Shaping a minibinder to fit SpoVG

A phenylalanine on a strand of SpoVG, a putative septation protein from Bacillota, offers its ring to the first helix of a 91-residue minibinder. The binder's second helix crosses a nearby patch of polar and charged side chains. Every structure and outcome here is computed, with verdicts drawn from modelled interfaces and none from experiment.

Target sequence: MKITNVRINQLEGQGKVRALASVVFDGVLTVTDLRVVEGSKGLFVSMPSRRNKDGQFRDIVYPCTAEMRQAIQQAVLGAYDALSRSEVSAREEDQAEPGEAAAAVERELAGVGAGAASGG

Starting binder: SSSSSSSDDDEELMEMLKYYVKQLEALLKEKEENGEAVDEARINNVGQEAVGLYNAFGGNDIDIEDVANFTLEDYKELAKKFNEFLESLSS

Predicted structure:
Amino acid sequence: MKITNVRINQLEGQGKVRALASVVFDGVLTVTDLRVVEGSKGLFVSMPSRRNKDGQFRDIVYPCTAEMRQAIQQAVLGAYDALSRSEVSAREEDQAEPGEAAAAVERELAGVGAGAASGG
Amino acid sequence: SSSSSSSDDDEELMEMLKYYVKQLEALLKEKEENGEAVDEARINNVGQEAVGLYNAFGGNDIDIEDVANFTLEDYKELAKKFNEFLESLSS
């Protein structure tokens, strides 16, 4: 069984839960509600659990081998780290604001194809 | 409350810690009574969850990576340690 995709939803705030995660196994099974939790020894990945109507938790999914648990943690934490780096890169792209800038540039190119942008 | 604050998540994590400590105790008791019938992978998973959550609340004397090598006695000491930790918070 192989992990084929990981999705990270970073959470705002100062809490111990830094993100929620979803993991796809063999492209055919998605497990959701994994948590990236920050502790004094770094991040760990908590397996999904549910709060029942009594407010008590129960686990719903867990790996049956230590190797699978380690693989899940490595994949989720790797994706979390990569998303944090990608978000920094996206912020740099957002300084260029390609959505807004692209719309503005299209109008100018359509109206000013005679090289005013070059002269300018 | 209406807070989107992360403190509500911290309370949820504390309840998860309590749950996993109880599960660890139950699994260890069943292991003693039934031996090979209890899945060691389940004990390992519950132990890692408990350690991770304990570390989230300031524990720093246990590496979650080491739990993979815990013996049954190590898990028993872990459960005892975490019950004492939880009782200290409620005193």
């Amino acid at each position: 069984m192989k992990i084929t995709n990981v999705r990270i939803n970073q959470l705002e705030g100062q809490g111990k839960v830094r993100a929620l995660a979803s993991v796809v196994f063999d492209g055919v099974l998605t497990v959701t509600d994994l948590r990236v939790v920050e502790g004094s020894k770094g991040l760990f990945v908590s397996m999904p659990s549910r709060r029942n109507k009594d407010g008590q938790f129960r686990d719903i999914v867990y790996p049956c081998t230590a190797e699978m648990r380690q693989a899940i943690q490595q994949a989720v934490l790797g994706a979390y780290d990569a998303l944090s780096r990608s978000e920094v890169s996206a912020r740099e792209e957002d300084q260029a604001e390609p959505g807004e800038a692209a719309a503005a540039v299209e109008r100018e190119l359509a109206g000013v194809g005679a090289g005013a942008a070059s002269g300018g | 409350s209406s807070s989107s604050s992360s403190s509500d998540d911290d309370e949820e994590l504390m309840e998860m810690l309590k749950y996993y400590v109880k599960q660890l105790e139950a699994l260890l008791k069943e292991k003693e009574e039934n031996g090979e019938a209890v899945d060691e992978a389940r004990i390992n998973n519950v132990g890692q969850e408990a350690v991770g959550l304990y570390n989230a609340f300031g524990g720093n004397d246990i590496d979650i990576e080491d739990v993979a090598n815990f013996t049954l006695e190590d898990y028993k000491e872990l459960a005892k340690k975490f019950n004492e930790f939880l009782e200290s918070l409620s005193s």

Each step is compared with the template, the best design so far. Swaps are always in the binder, while names such as Phe57 belong to the target unless marked as the binder's.

Problem: What comes of changing tyrosine 19 to serine and asparagine 60 to serine? The tyrosine lies along Phe57, Arg58 and Asp59, hydrogen bonding to the last, and the asparagine's backbone bonds to Lys41.

Solution: The design scores level with the template, which stays. Serine 19 bonds to the Phe57 backbone and serine 60 keeps the Lys41 bond, so neither original side chain appears essential.

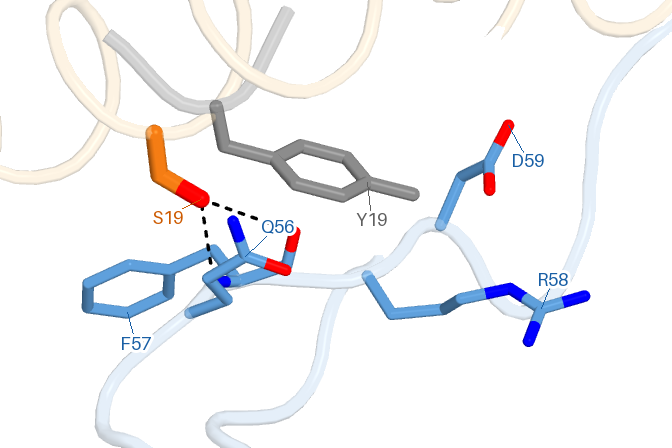
Tyrosine 19 to serine beside Phe57, Arg58 and Asp59, with the old side chain gray, the new one orange and target residues blue. Only one of the repeated predictions is pictured each time, with dashes for its possible hydrogen bonds; only those that persist from model to model count as bonds in the text.

Problem: Glycine 52 grazes Phe44, and leucine 53 rests against it. How do glycine 52 to tryptophan and leucine 53 to phenylalanine fare?

Solution: They bring a large predicted loss. Both rings reach Phe44, but the binder's Glu49 loses its packing with Ser46 and Met47. The added bulk may unseat the second helix.

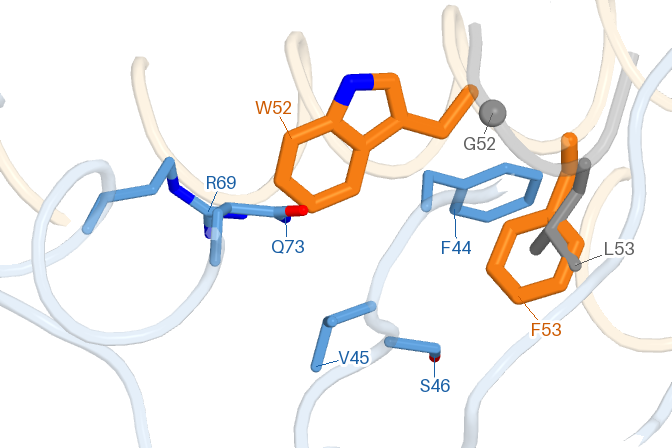
Glycine 52 to tryptophan and leucine 53 to phenylalanine near Phe44, Ser46 and Arg69.

Problem: What about glutamate 12 to lysine, leucine 13 to phenylalanine, glutamate 49 to alanine and leucine 53 to glutamate? Glutamate 12 pairs with Arg35, leucine 13 touches Lys16, Val17 and Val37, and leucine 53 meets Phe44. Glutamate 49 pairs with Arg69 and hydrogen bonds to Ser46 and the Met47 backbone.

Solution: This set is expected to hurt. Lysine 12 puts positive charge beside Arg35, and alanine 49 cannot make the glutamate's bonds. A new bond from glutamate 53 to Ser46 apparently does not compensate.

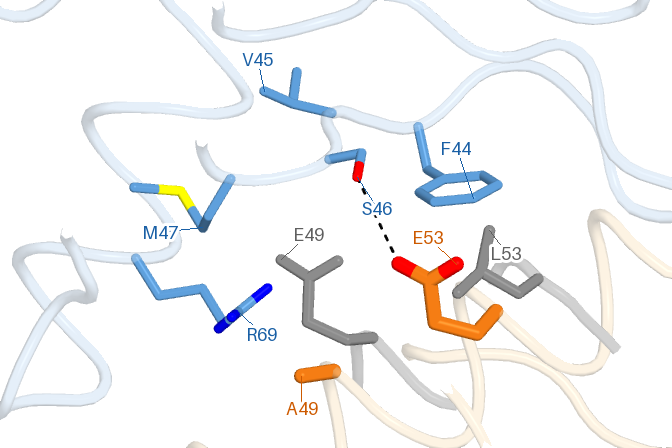
Glutamate 49 to alanine and leucine 53 to glutamate around Phe44, Ser46, Met47 and Arg69.

Problem: Glutamate 15 leans on Phe57, alanine 56 skims Lys16 and Val37 through Gly39, and glycine 58 brushes Ser40. What follows from glutamate 15 to tryptophan, alanine 56 to tyrosine and glycine 58 to threonine?

Solution: The variant scores far below the template, with no reliable placement on the target. All three residues grow, so crowding is plausible, though no contacts can confirm it.

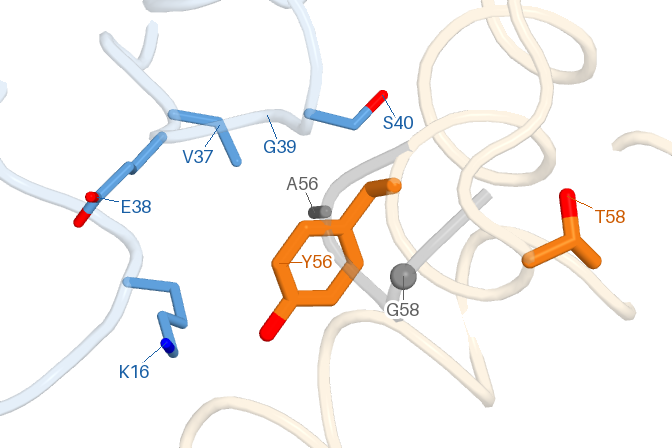
Alanine 56 to tyrosine and glycine 58 to threonine near Lys16, Val37 and Ser40.

Problem: Asparagine 44 has no lasting target contact, and asparagine 45 hydrogen bonds to Arg69. How do asparagine 44 to methionine and asparagine 45 to histidine compare?

Solution: The pair is predicted to strengthen binding and becomes the template. Methionine settles against Thr65 and Ala66. Histidine bonds to both Asp59 and Arg69 while touching Met47 and Tyr62. Its ring can donate and accept hydrogen bonds, which probably suits this mixed patch, though either swap could carry the gain.

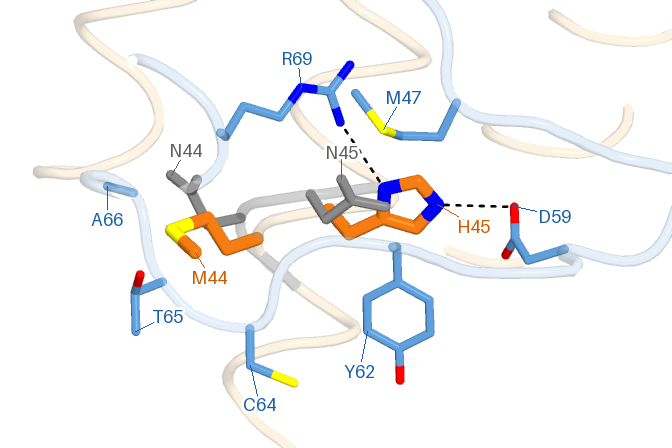
Asparagine 44 to methionine and asparagine 45 to histidine among Asp59, Tyr62, Thr65, Ala66 and Arg69.

Problem: What happens with glutamate 15 to aspartate, methionine 16 to asparagine and alanine 56 to phenylalanine? The first two touch Phe57, the glutamate also pairs with Arg51, and the alanine's backbone bonds to Lys16.

Solution: A large predicted loss results. Aspartate 15 loses hold of the target, and phenylalanine 56 presses against Lys16 without the backbone bond. Shorter reach near Phe57 and crowding near Lys16 may both contribute.

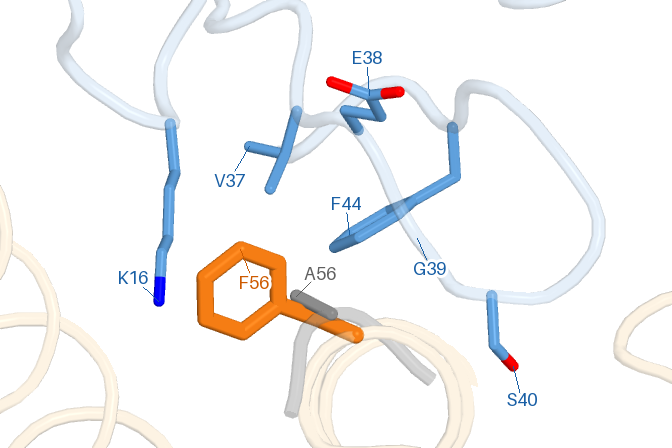
Alanine 56 to phenylalanine near Lys16, Val37 and Phe44.

Problem: Serine 6 just reaches Gln14 and Gly15, while glutamate 12 contacts Arg35 and Phe57. What do serine 6 to proline and glutamate 12 to aspartate do?

Solution: Predicted binding hardly moves, and the template stands. Proline lies against Gly13 and Gln14. Aspartate pairs with Arg51 instead of Arg35, while the binder's Glu15 gives up Arg51, so the charges seem merely to trade partners.

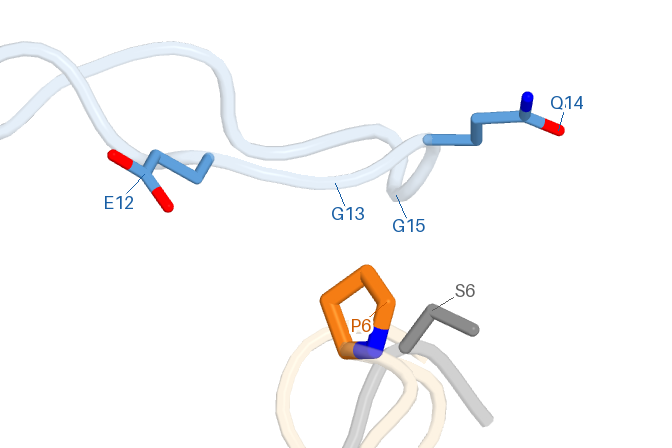
Serine 6 to proline beside Gly13, Gln14 and Gly15.

Problem: What is the effect of glutamate 12 to phenylalanine, leucine 13 to histidine and glutamate 49 to isoleucine? The glutamates pair with Arg35 and Arg69 respectively, and the leucine touches Lys16 and Val17.

Solution: These swaps are expected to hurt badly, and the binder finds no convincing position. Removing both acids that face arginines is a likely cause, although histidine 13 may share the blame.

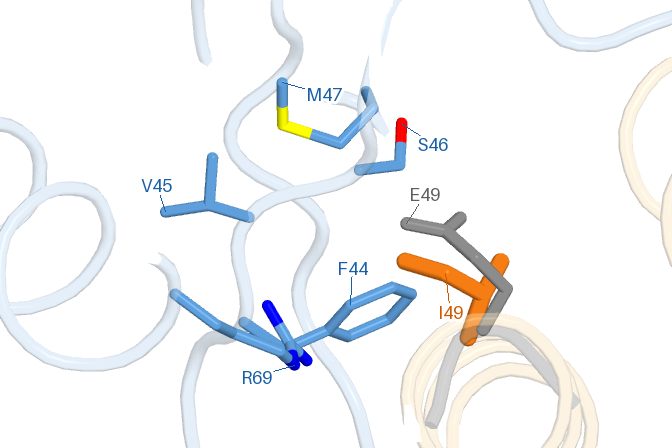
Glutamate 49 to isoleucine near Ser46, Met47 and Arg69.

Problem: Glutamate 12 pairs with Arg35, and glycine 58 sits in a binder loop at the edge of Ser40. How does glutamate 12 to aspartate fare alongside glycine 58 to lysine?

Solution: It scores below the template. Aspartate again turns to Arg51, lysine finds no stable partner, and the binder's Asn55 and Gly59 lose backbone bonds to Ser40. Since the aspartate was tolerated alongside proline 6, the lysine is the likelier cause, perhaps because the loop needs glycine's flexibility.

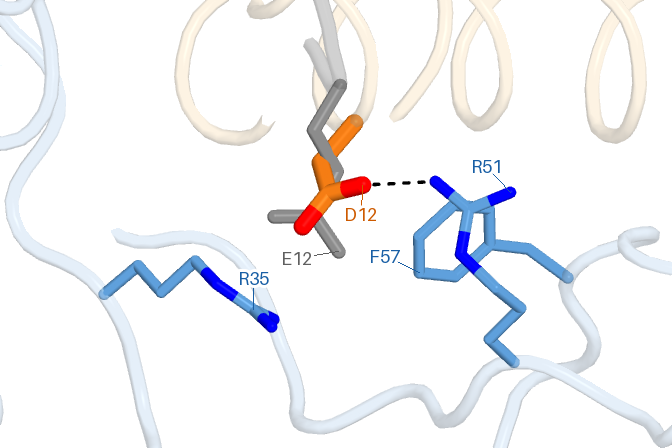
Glutamate 12 to aspartate among Arg35, Arg51 and Phe57.

Problem: What of leucine 13 to tryptophan, methionine 16 to leucine, tyrosine 19 to valine and glutamate 49 to leucine? Leucine 13 meets Lys16 and Val17, the next two meet Phe57, and the glutamate bonds to Ser46, Met47 and Arg69.

Solution: The predicted loss is large, and the complex cannot be modelled with confidence. Leucine cannot supply the polar bonds at 49, but the other swaps may matter too.

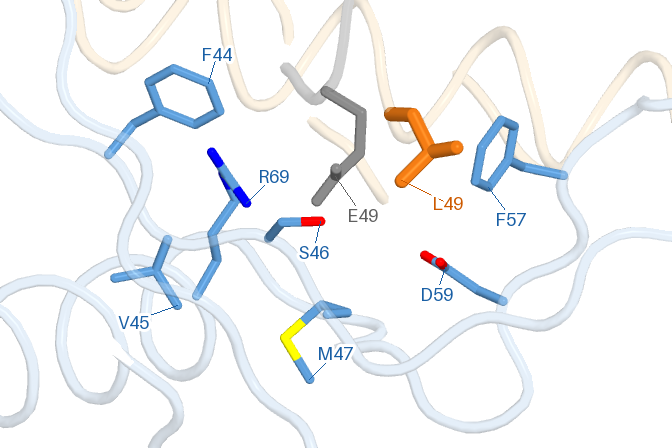
Glutamate 49 to leucine near Phe44, Ser46, Met47 and Arg69.

Problem: Tyrosine 19 touches Phe57 and bonds to its backbone, and alanine 41 abuts Cys64. What comes of tyrosine 19 to lysine and alanine 41 to proline?

Solution: The design scores about even with the template and is set aside. Lysine lies along Gln56 and Phe57, and proline keeps the Cys64 contact. Position 19 again seems able to do without a ring.

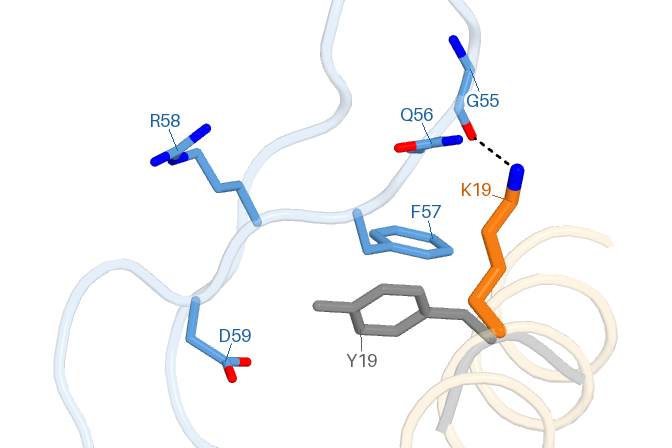
Tyrosine 19 to lysine beside Gln56 and Phe57.

Problem: How do aspartate 10 to asparagine and glutamate 49 to tryptophan perform? The aspartate bonds to the Lys16 backbone, and the glutamate links Ser46, Met47 and Arg69.

Solution: They are predicted to weaken binding greatly. Asparagine nearly lets go of Lys16. Tryptophan covers Val45 through Met47 and Arg69 without the glutamate's polar bonds, and the binder's His45 loses its bonds to Asp59 and Arg69. Surface coverage seems a poor substitute for that network.

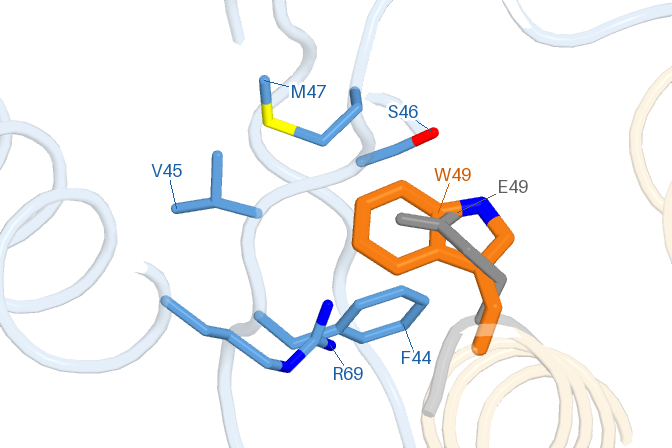
Glutamate 49 to tryptophan near Val45, Ser46, Met47 and Arg69.

Problem: What follows from glutamine 23 to lysine, arginine 42 to tyrosine, asparagine 55 to histidine and asparagine 60 to serine? Glutamine 23 has no regular partner, arginine 42 contacts Asp59 and Tyr62, and the asparagines' backbones bond to Ser40 and Lys41 respectively.

Solution: A predicted gain makes this the template. Tyrosine replaces the Asp59 salt bridge with a hydrogen bond and lies against Asp59 and Tyr62, possibly a snugger fit. Histidine keeps the Ser40 bonds, serine touches Lys41, and lysine remains unpaired. No single swap can be credited.

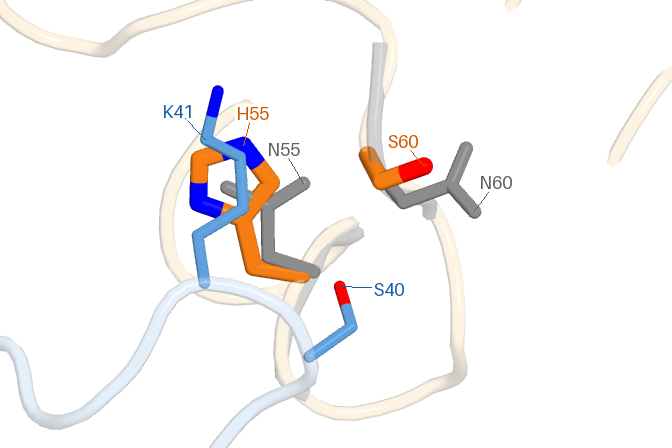
Asparagine 55 to histidine and asparagine 60 to serine beside Ser40 and Lys41.

Problem: Aspartate 9 touches Val17, tyrosine 19 touches Phe57, and glutamine 48 touches Arg69. What do aspartate 9 to glutamate, tyrosine 19 to serine and glutamine 48 to tyrosine do?

Solution: Together they are expected to help, and all are kept. Residues 9 and 19 make only light contact, while tyrosine 48 lies against Arg69, a favorable neighbor for an aromatic ring. The binder's Lys23 now pairs with Asp59 and bonds to the Phe57 backbone, perhaps using room freed at 19.

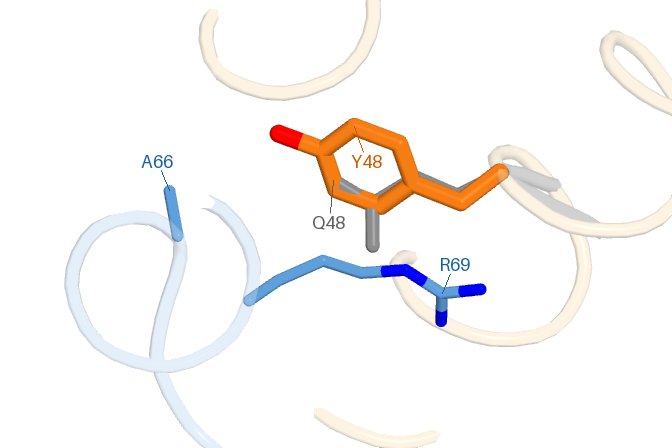
Glutamine 48 to tyrosine near Ala66 and Arg69.

Problem: Neither lysine 31, in the first helix, nor serine 91, at the chain's end, holds onto the target. What happens with lysine 31 to alanine and serine 91 to glutamine?

Solution: The design scores above the template and replaces it. Neither new residue engages the target, so the contacts do not explain the gain.

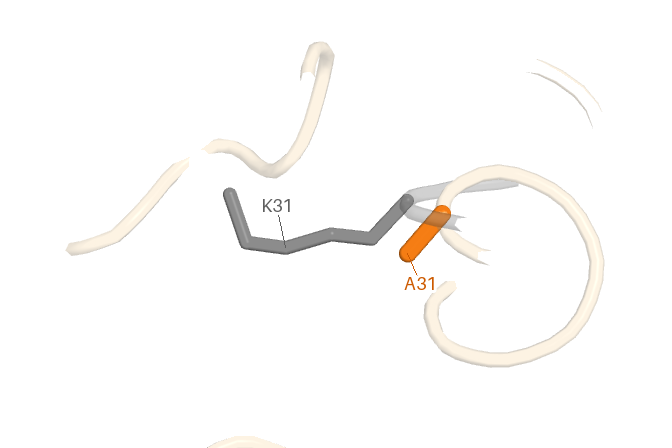
Lysine 31 to alanine, with no target residue near enough to draw.

Problem: What about leucine 13 to arginine, methionine 16 to glutamine, methionine 44 to phenylalanine and leucine 53 to tyrosine? In order, the old residues touch Lys16 and Val17, Phe57, Thr65 and Ala66, and, faintly, Phe44.

Solution: The result is a large predicted loss. Residues 13 and 16 leave their partners for Phe44, which tyrosine 53 also meets, and the binder's Glu12 loses Arg35. Making two nonpolar contacts polar may have displaced the first helix.

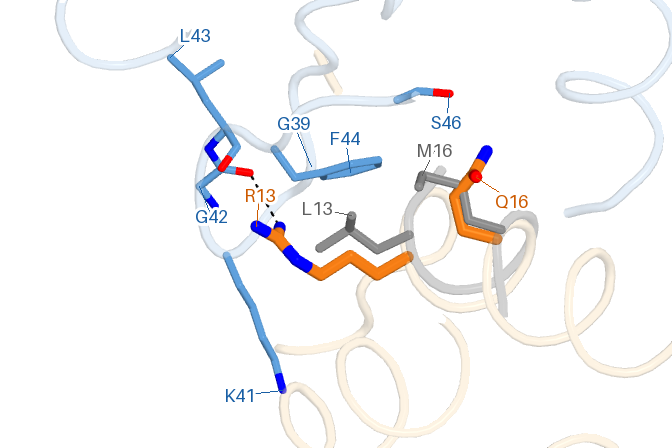
Leucine 13 to arginine and methionine 16 to glutamine near Gly42, Leu43 and Phe44, with the old binder overlaid on the new pose.

The best design is the template formed by lysine 31 to alanine and serine 91 to glutamine, which retains the earlier swaps at 9, 19, 23, 42, 44, 45, 48, 55 and 60. It scores far above the start, with a confidently predicted interface.

Best binder: SSSSSSSDEDEELMEMLKSYVKKLEALLKEAEENGEAVDEAYIMHVGYEAVGLYHAFGGSDIDIEDVANFTLEDYKELAKKFNEFLESLSQ

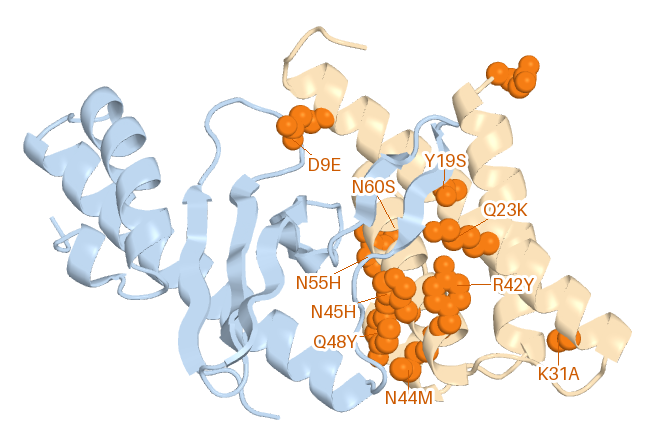
The final complex, with the target pale blue, the binder pale orange and side chains that differ from the start as orange spheres.

The predictions favor a binder with glutamate at 49, bonding to Ser46, Met47 and Arg69, and histidine at 45, bridging Asp59 and Arg69. Around these they favor tyrosines at 42 and 48, methionine at 44, and lysine at 23 with a small neighbor at 19. The binder's first helix does best with acids at 10 and 12 facing Lys16 and an arginine, and with nonpolar leucine 13 and methionine 16 against Val17 and Phe57.

Because swaps came in groups, these preferences are inferences. The predictions argue against losing the acid at 49, replacing leucine 13, putting large rings at 52, 53 or 56, or giving up glycine 58 beside the backbone bonds to Ser40.